The target is a luciferase domain-containing protein from the Streptomycetaceae, possibly one domain of a longer chain. The binding site lies mostly on its helices, with neighbouring loops at the edges.

Target sequence: MNAARRAMEQLQTWPDLTGAPASCGTGLALQVDQCEIVHFHDDRSADLHLTVLAIRHLAAELERSTAIRVLSSSPWVTVRLDCATDADVLLSLTSVALQAHSARSGTGSSPQPPCNLHRVTIRKGQGG

Starting binder, a 64-residue minibinder: SKFLEQIKKVLEKNIKDKKTRKWLMDIYKSFYEDYFEEYGPDLTFYIPTKDKEKKSYVIIRASN

Predicted complex (target, then binder):
């Protein structure tokens, strides 16, 4: 089972996450109360909506990972999904994103920012 | 803290790669240390597990 499919299947067992066509037009989104948390565009990566605040708090840790791409001013990170360890990373960070979004539940009037589709090319990193 | 100890135990049981476990602990610790000032009074994490008998995750909570 590839890492993206494993992650997608596991996340669908989590309470409150539901699947829908991604708003970007490509792939599957997992969402809570119509707030998209994860986009799966293909089998090689996923976009995770960590929020700008969480990215700022975790900047040093995110910089140390070769599997995660952070863009300036984007609230999404792109996570490479080449192996089972990458899926574990995505699942664990999704928990952080959910917590960051629950703190922001009163700000639903803002438009959802675009994901990183077509903005990130995942470089060959650590892998098998 | 008791919250971080619980997370550590779940990660040790379910994620085999030691470098990844350490990195994730750094993530959770950094988020936890700033959390109650920035994100409110309750913190809930879903930690993935390999135990198919349950929901493939464990819930770990802390409150301020």
């Amino acid at each position: 089972m590839n890492a993206a499919r494993r992650a997608m299947e596991q996340l669908q067992t989590w309470p409150d996450l539901t699947g829908a066509p991604a708003s970007c037009g490509t792939g599957l989104a997992l969402q809570v109360d119509q707030c998209e948390i994860v986009h799966f565009h293909d089998d090689r990566s996923a976009d995770l909506h960590l929020t700008v605040l969480a990215i700022r708090h975790l900047a040093a840790e995110l910089e140390r990972s070769t599997a995660i791409r952070v863009l300036s001013s984007s609230p999404w990170v792109t996570v490479r999904l080449d192996c089972a360890t990458d899926a574990d990373v995505l699942l664990s960070l999704t928990s952080v994103a959910l917590q960051a979004h629950s703190a922001r539940s009163g700000t639903g009037s803002s438009p959802q920012p675009p994901c990183n589709l077509h903005r990130v090319t995942i470089r060959k990193g650590q892998g098998g | 803290s008791k919250f971080l100890e619980q997370i550590k135990k779940v990660l040790e049981k379910n994620i085999k790669d030691k470098k990844t476990r350490k990195w994730l602990m750094d993530i959770y610790k950094s988020f936890y240390e700033d959390y109650f000032e920035e994100y409110g009074p309750d913190l809930t994490f879903y930690i993935p597990t390999k135990d198919k008998e349950k929901k493939s995750y464990v819930i770990i909570r802390a409150s301020n």

The binder lays its second helix across target L58, E61, L93 and V96, and runs its first strand past target S95 and Q99 towards W14. Every structure and binding outcome here is a prediction, with no experiment behind it. Each variant carries mutations in the binder and is compared with the incumbent, the best design so far.

## Positions 27 and 34

If the binder carried I27V and D34E, would it bind more strongly? No, predicted binding stays about the same, and the starting design remains the incumbent.

Both positions lie in the second helix. The shorter V27 keeps target L58 and E61 but no longer reaches L93. E34 still rests against target H57, without the aspartate's hydrogen bond. Together, these losses appear tolerable.

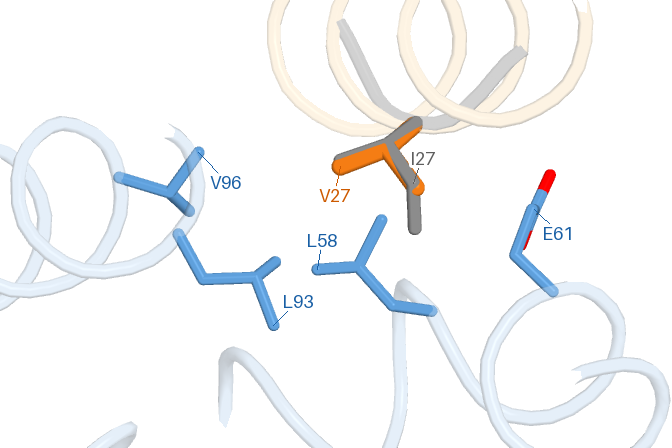
I27V beside target L58, E61, L93 and V96, with the old side chain gray, the new one orange and target residues blue. Only one of the repeated predictions is pictured each time, with dashes for its possible hydrogen bonds; the text follows the consensus of the predictions, so the two can differ.

## Positions 31 and 39

Do F31W and Y39E push affinity up or down? Neither direction, the prediction suggests.

In the same helix, W31 retains target V96 and A100, reaches A54 and H57, and hydrogen-bonds to Q99. E39 gives up the tyrosine's packing on target L53, H57, A100 and A103. A gain may offset a loss, or both mutations may matter little.

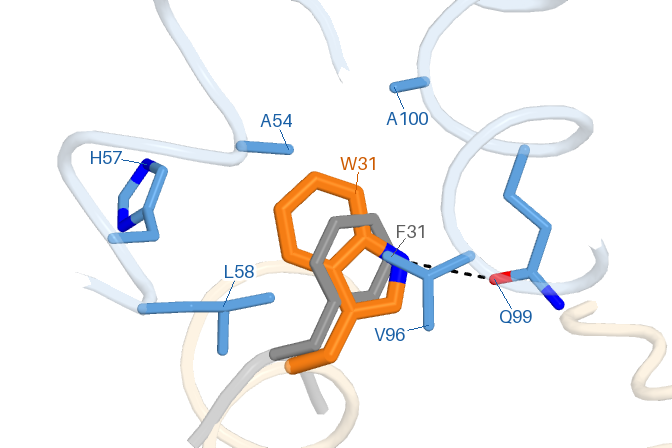
F31W among target A54, H57, V96, Q99 and A100.

## Positions 23 and 57

Rank W23Q with Y57V against the incumbent: which binds more strongly? The incumbent does, by prediction.

W23, in the second helix, packs against target E61, L62, S65, I68, V89 and L93 and hydrogen-bonds to the E61 backbone. Glutamine only grazes target R64 and S65. On the second strand, V57 keeps target W14 but loses P15. Vacating the tryptophan's largely greasy patch is the likelier cost, though the two mutations are not separated.

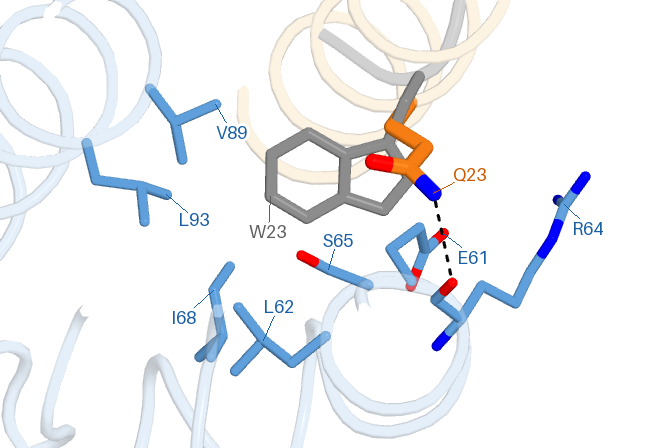
W23Q near target E61, L62, R64, S65, I68, V89 and L93.

## Positions 34 and 39

What do D34A and Y39L do to binding? They greatly enhance it in the prediction, and this variant becomes the incumbent.

A34 keeps touching target H57 without the hydrogen bond. L39 packs on target Q99 and A103, leaving the tyrosine's contacts with L53, H57 and A100. Meanwhile, binder Y35 gains packing on target A54 and H57 and a hydrogen bond to the A54 backbone. The smaller side chains may give Y35 room to settle, but neither mutation can take the credit alone.

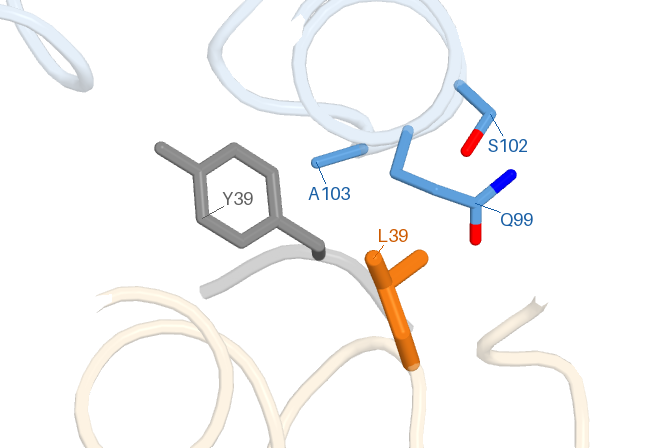
Y39L near target Q99, S102 and A103, with the old binder laid onto the new pose.

## Position 13

Would K13E strengthen binding? No, the computed binding is essentially unchanged.

This position, in the binder's first helix, has no lasting target contact as lysine or as glutamate. Even a reversal of charge seems to matter little away from the interface.

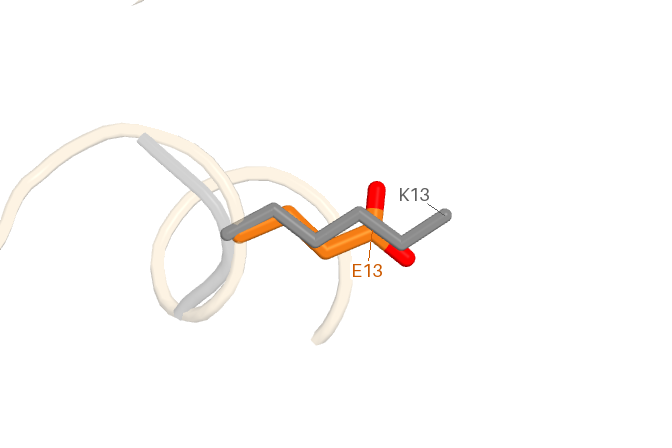
K13E, with no target residue close enough to be drawn.

## Positions 45 and 57

Which way do F45H and Y57E move affinity? Sharply down, according to the prediction.

F45, on the first strand, covers target S95, V96 and Q99, whereas the more polar histidine only brushes Q99. E57 loses the tyrosine's hold on target W14. Both strands thus give up aromatic packing, which plausibly explains the drop.

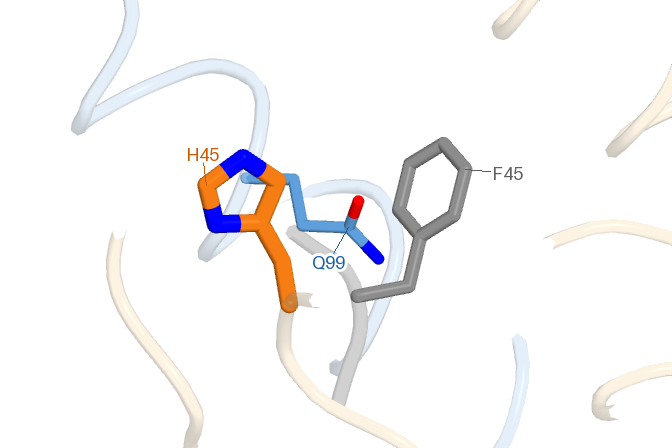
F45H beside target Q99, with the old binder laid onto the new pose.

## Position 38

Which binds more strongly, the E38M variant or the incumbent? Neither; they look equivalent in the model.

In the incumbent, E38 of the second helix packs on target A103 and R104, forming a salt bridge and a backbone hydrogen bond with R104. Methionine retains only a light touch on A103. Salt bridges at an interface's edge compete with water, which may be why this one seems dispensable.

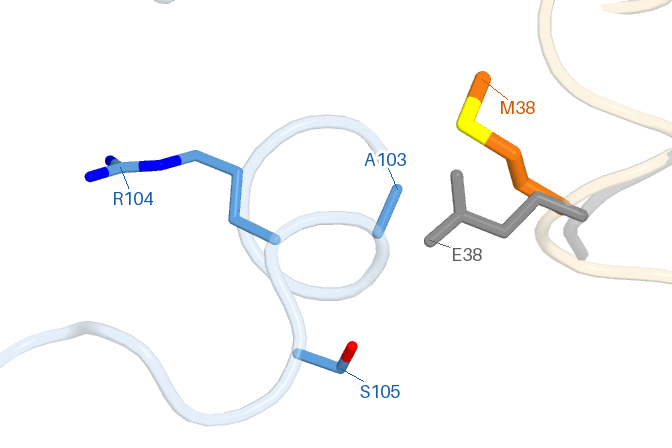
E38M near target A103, R104 and S105.

## Positions 39 and 46

What is the consequence of L39Y with Y46I? Reduced predicted binding.

The restored Y39 touches target A103 but not Q99, and binder Y35 loses its packing on target A54. On the first strand, I46 keeps target W14, P15 and the backbone hydrogen bond to S95, but stops packing on S95. Crowding at 39 or poorer coverage at 46 could be responsible.

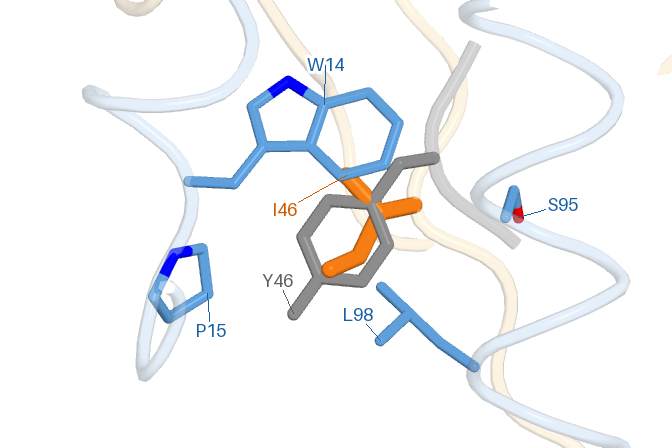
Y46I among target W14, P15, S95 and L98.

## Position 38 again

If the binder carried E38S, would binding get stronger? No, it is expected to stay about the same.

Like methionine, serine gives up target R104 and only skims A103. Long or short, charged or neutral, the side chain here seems to contribute little.

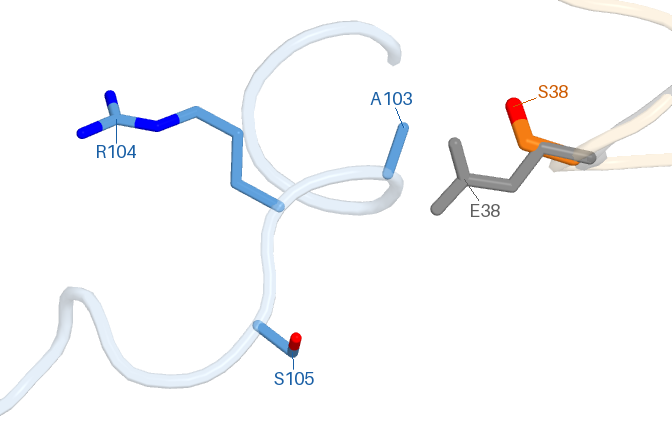
E38S near target A103, R104 and S105.

## Position 26

Does D26T push affinity up or down? Neither, as far as the model can tell.

In the second helix, the aspartate's salt bridge to target R64 becomes a hydrogen bond from threonine. A neutral polar partner apparently serves this arginine about as well.

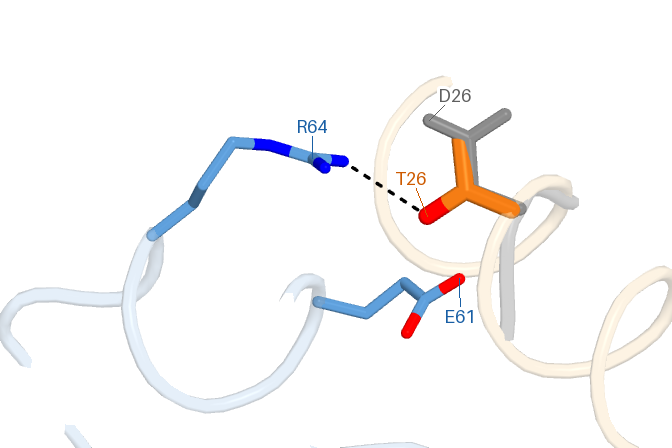
D26T beside target E61 and R64.

## Positions 27 and 31

How does I27R with F31P rank against the incumbent? The incumbent is predicted to bind far more strongly.

I27 packs on target L58, E61 and L93, and F31 on V96, Q99 and A100. The variant cannot be placed reliably on the target, so its contacts are unknown. Arginine would bring charge into a largely hydrophobic patch, and proline tends to break a helix; either could be disruptive.

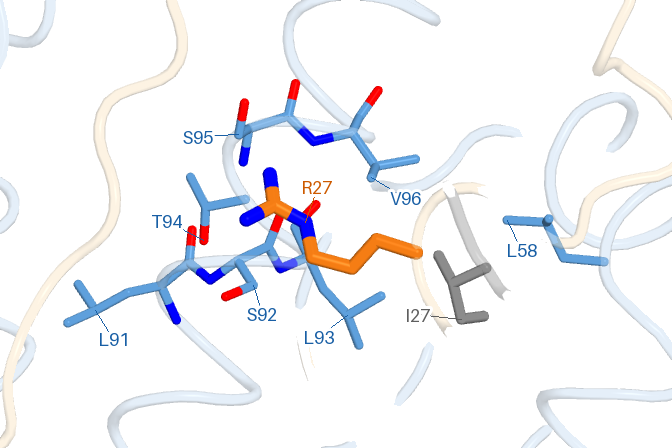
I27R near target L58, S92, L93 and V96, with the variant laid onto the earlier design's pose.

## Positions 43 and 44

What follows from L43Y and T44N? Weaker binding, as modelled.

In the loop before the first strand, Y43 packs on target Q99, which leucine hardly touches. N44 preserves the backbone hydrogen bond to Q99. However, binder L39 loses that same glutamine, and binder E38 loses target A103. The tyrosine may displace its neighbours, but the contacts do not settle the cause.

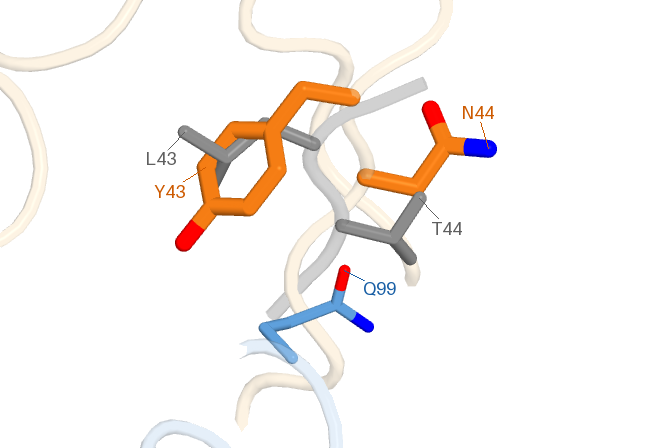
L43Y and T44N beside target Q99.

## Positions 26 and 34

Would D26L and A34F make binding stronger? No, it is predicted to weaken instead.

L26 forfeits the salt bridge to target R64 and offers no hydrogen bond in return. F34 adds target L53 to its contact with H57, but binder Y35 loses both its packing and its hydrogen bond at target A54. Bulk at 34 may unseat Y35, although the lost polar contact could also contribute.

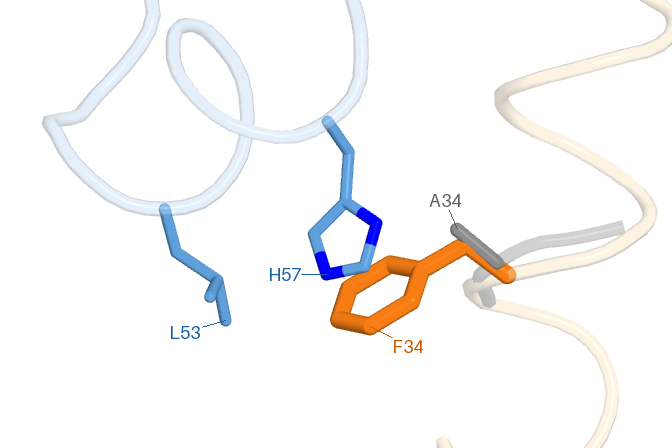
A34F beside target L53 and H57.

## Positions 28 and 44

Do Y28F and T44Q raise or lower affinity? They raise it in the prediction, and both pass into the new incumbent.

F28, in the second helix, packs on target V96 just as tyrosine does. Q44 keeps the backbone hydrogen bond to target Q99. The contacts do not explain the gain. Shedding a hydroxyl beside a hydrophobic residue might help, but that mutation is not tested alone.

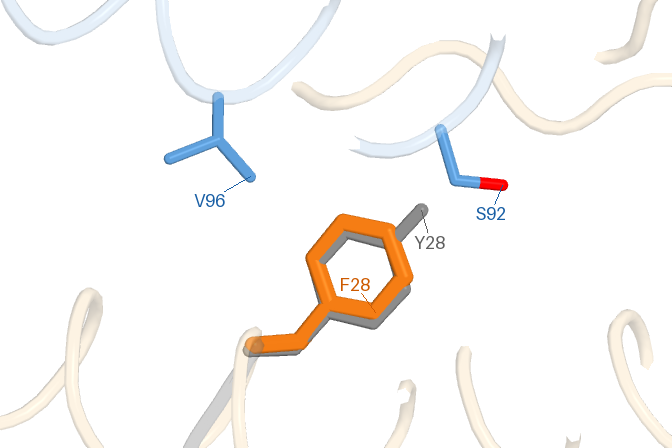
Y28F near target S92 and V96.

## Positions 31 and 57

Set F31L with Y57S against the incumbent: which binds more strongly? The incumbent, by a wide predicted margin.

L31 keeps target V96 but loses Q99 and A100. S57 still touches target W14 and hydrogen-bonds to it and to Q10, while losing P15. The new hydrogen bonds apparently cannot make up for the missing aromatic surface.

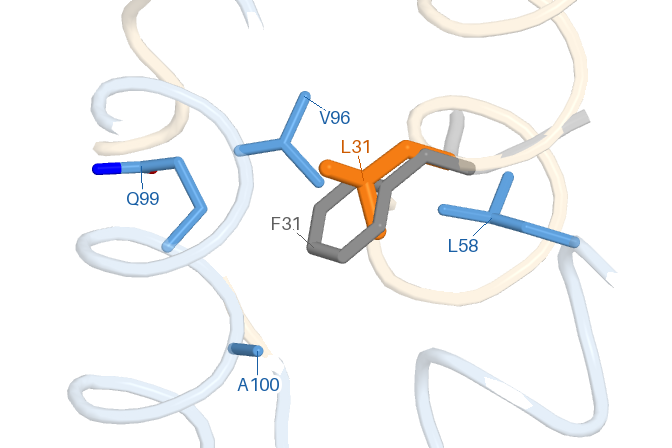
F31L among target L58, V96, Q99 and A100.

## Position 30

What does S30Y mean for binding? Predicted binding is about unaltered.

This second-helix position trades a hydrogen bond to target E61 for packing against the same residue. There seems to be room for a ring, but no reward for it.

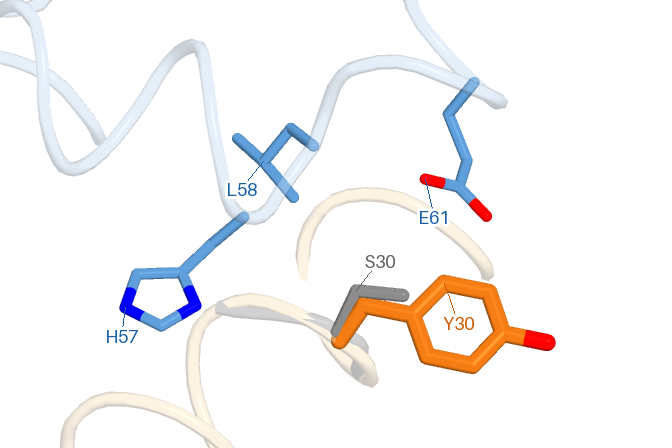
S30Y near target H57, L58 and E61.

## Positions 28 and 46

If the binder carried F28T and Y46F, would it hold the target more tightly? No, the modelled binding weakens.

T28 no longer reaches target V96. F46 keeps the tyrosine's contacts with target W14, P15 and S95, including the backbone hydrogen bond. That points to the lost ring at 28 as the likelier cause, without proving it.

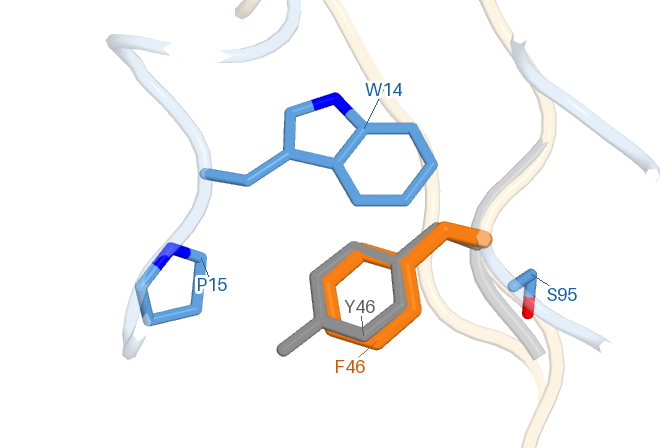
Y46F beside target W14, P15 and S95.

## Position 46

Does Y46R send affinity up or down? Up, the prediction says, and this variant becomes the incumbent.

Arginine loses target P15 but still packs on W14 and S95 and keeps the backbone hydrogen bond to S95. Its charged tip adds a salt bridge to target D16. As the only mutation, it earns the credit, probably because its long side chain combines packing with a complementary charge.

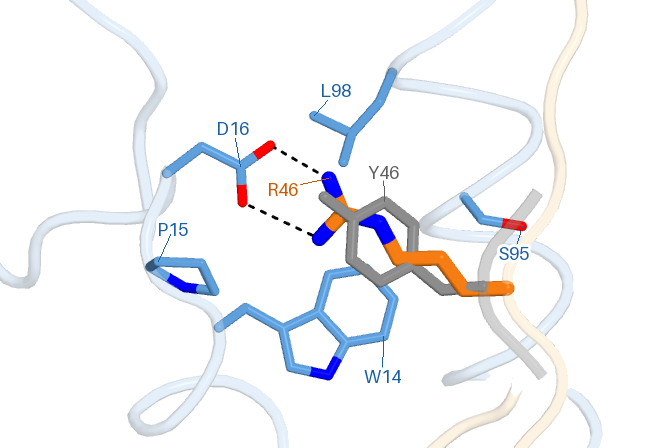
Y46R among target W14, P15, D16, S95 and L98.

## Positions 39 and 55

Rank L39G with K55R against the incumbent: which binds more strongly? The prediction favors the incumbent.

Glycine removes the leucine's packing on target Q99 and A103 and may loosen the helix; binder Y35 also stops packing on target A54. In the loop before the second strand, R55 keeps target Q10 but loses T13. Either mutation could contribute.

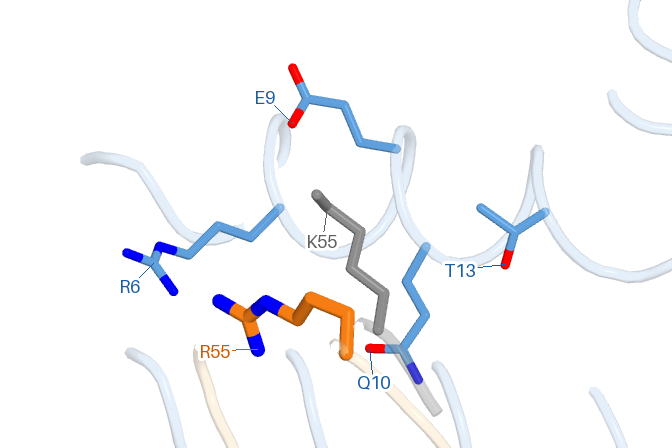
K55R near target R6, E9, Q10 and T13.

## What the target wants

The best design overall carries Y28F, D34A, Y39L, T44Q and Y46R. It is predicted to bind far more strongly than the start, with a confidently modelled interface.

Final binder: SKFLEQIKKVLEKNIKDKKTRKWLMDIFKSFYEAYFEELGPDLQFRIPTKDKEKKSYVIIRASN

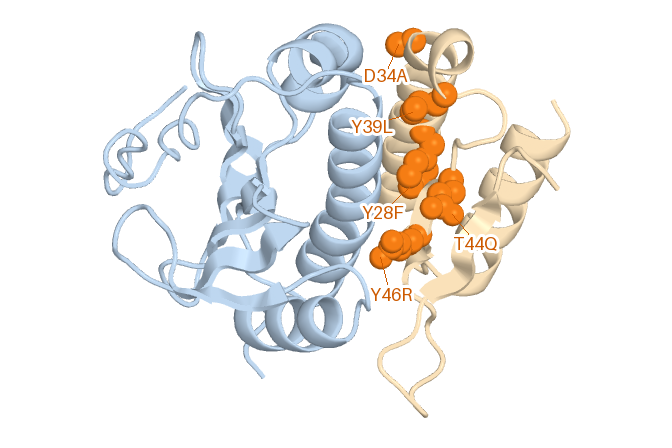
The final complex, with the target pale blue, the binder pale orange and side chains that differ from the start as orange spheres.

The predictions favor a hydrophobic face on the binder's second helix: W23 against target L62, I68, V89 and L93, an aliphatic residue at 27 against L58, and aromatic rings at 28 and 31 over V96. Further along, they favor a small residue at 34 paired with leucine at 39, with Y35 seated against target A54 and H57.

On the strands, they favor backbone hydrogen bonds from 44 and 46 to target Q99 and S95, F45 over V96, Y57 against W14, and arginine at 46 to meet D16. Binder positions 13, 30 and 38 tolerate the changes tried, and 26 accepts a neutral polar partner for target R64.

The predictions argue against shrinking the aromatic anchors or making them polar, putting charge or proline in the helix's hydrophobic core, crowding Y35, and stripping the side chain from 39. These warnings come from paired mutations, so each position's share remains uncertain.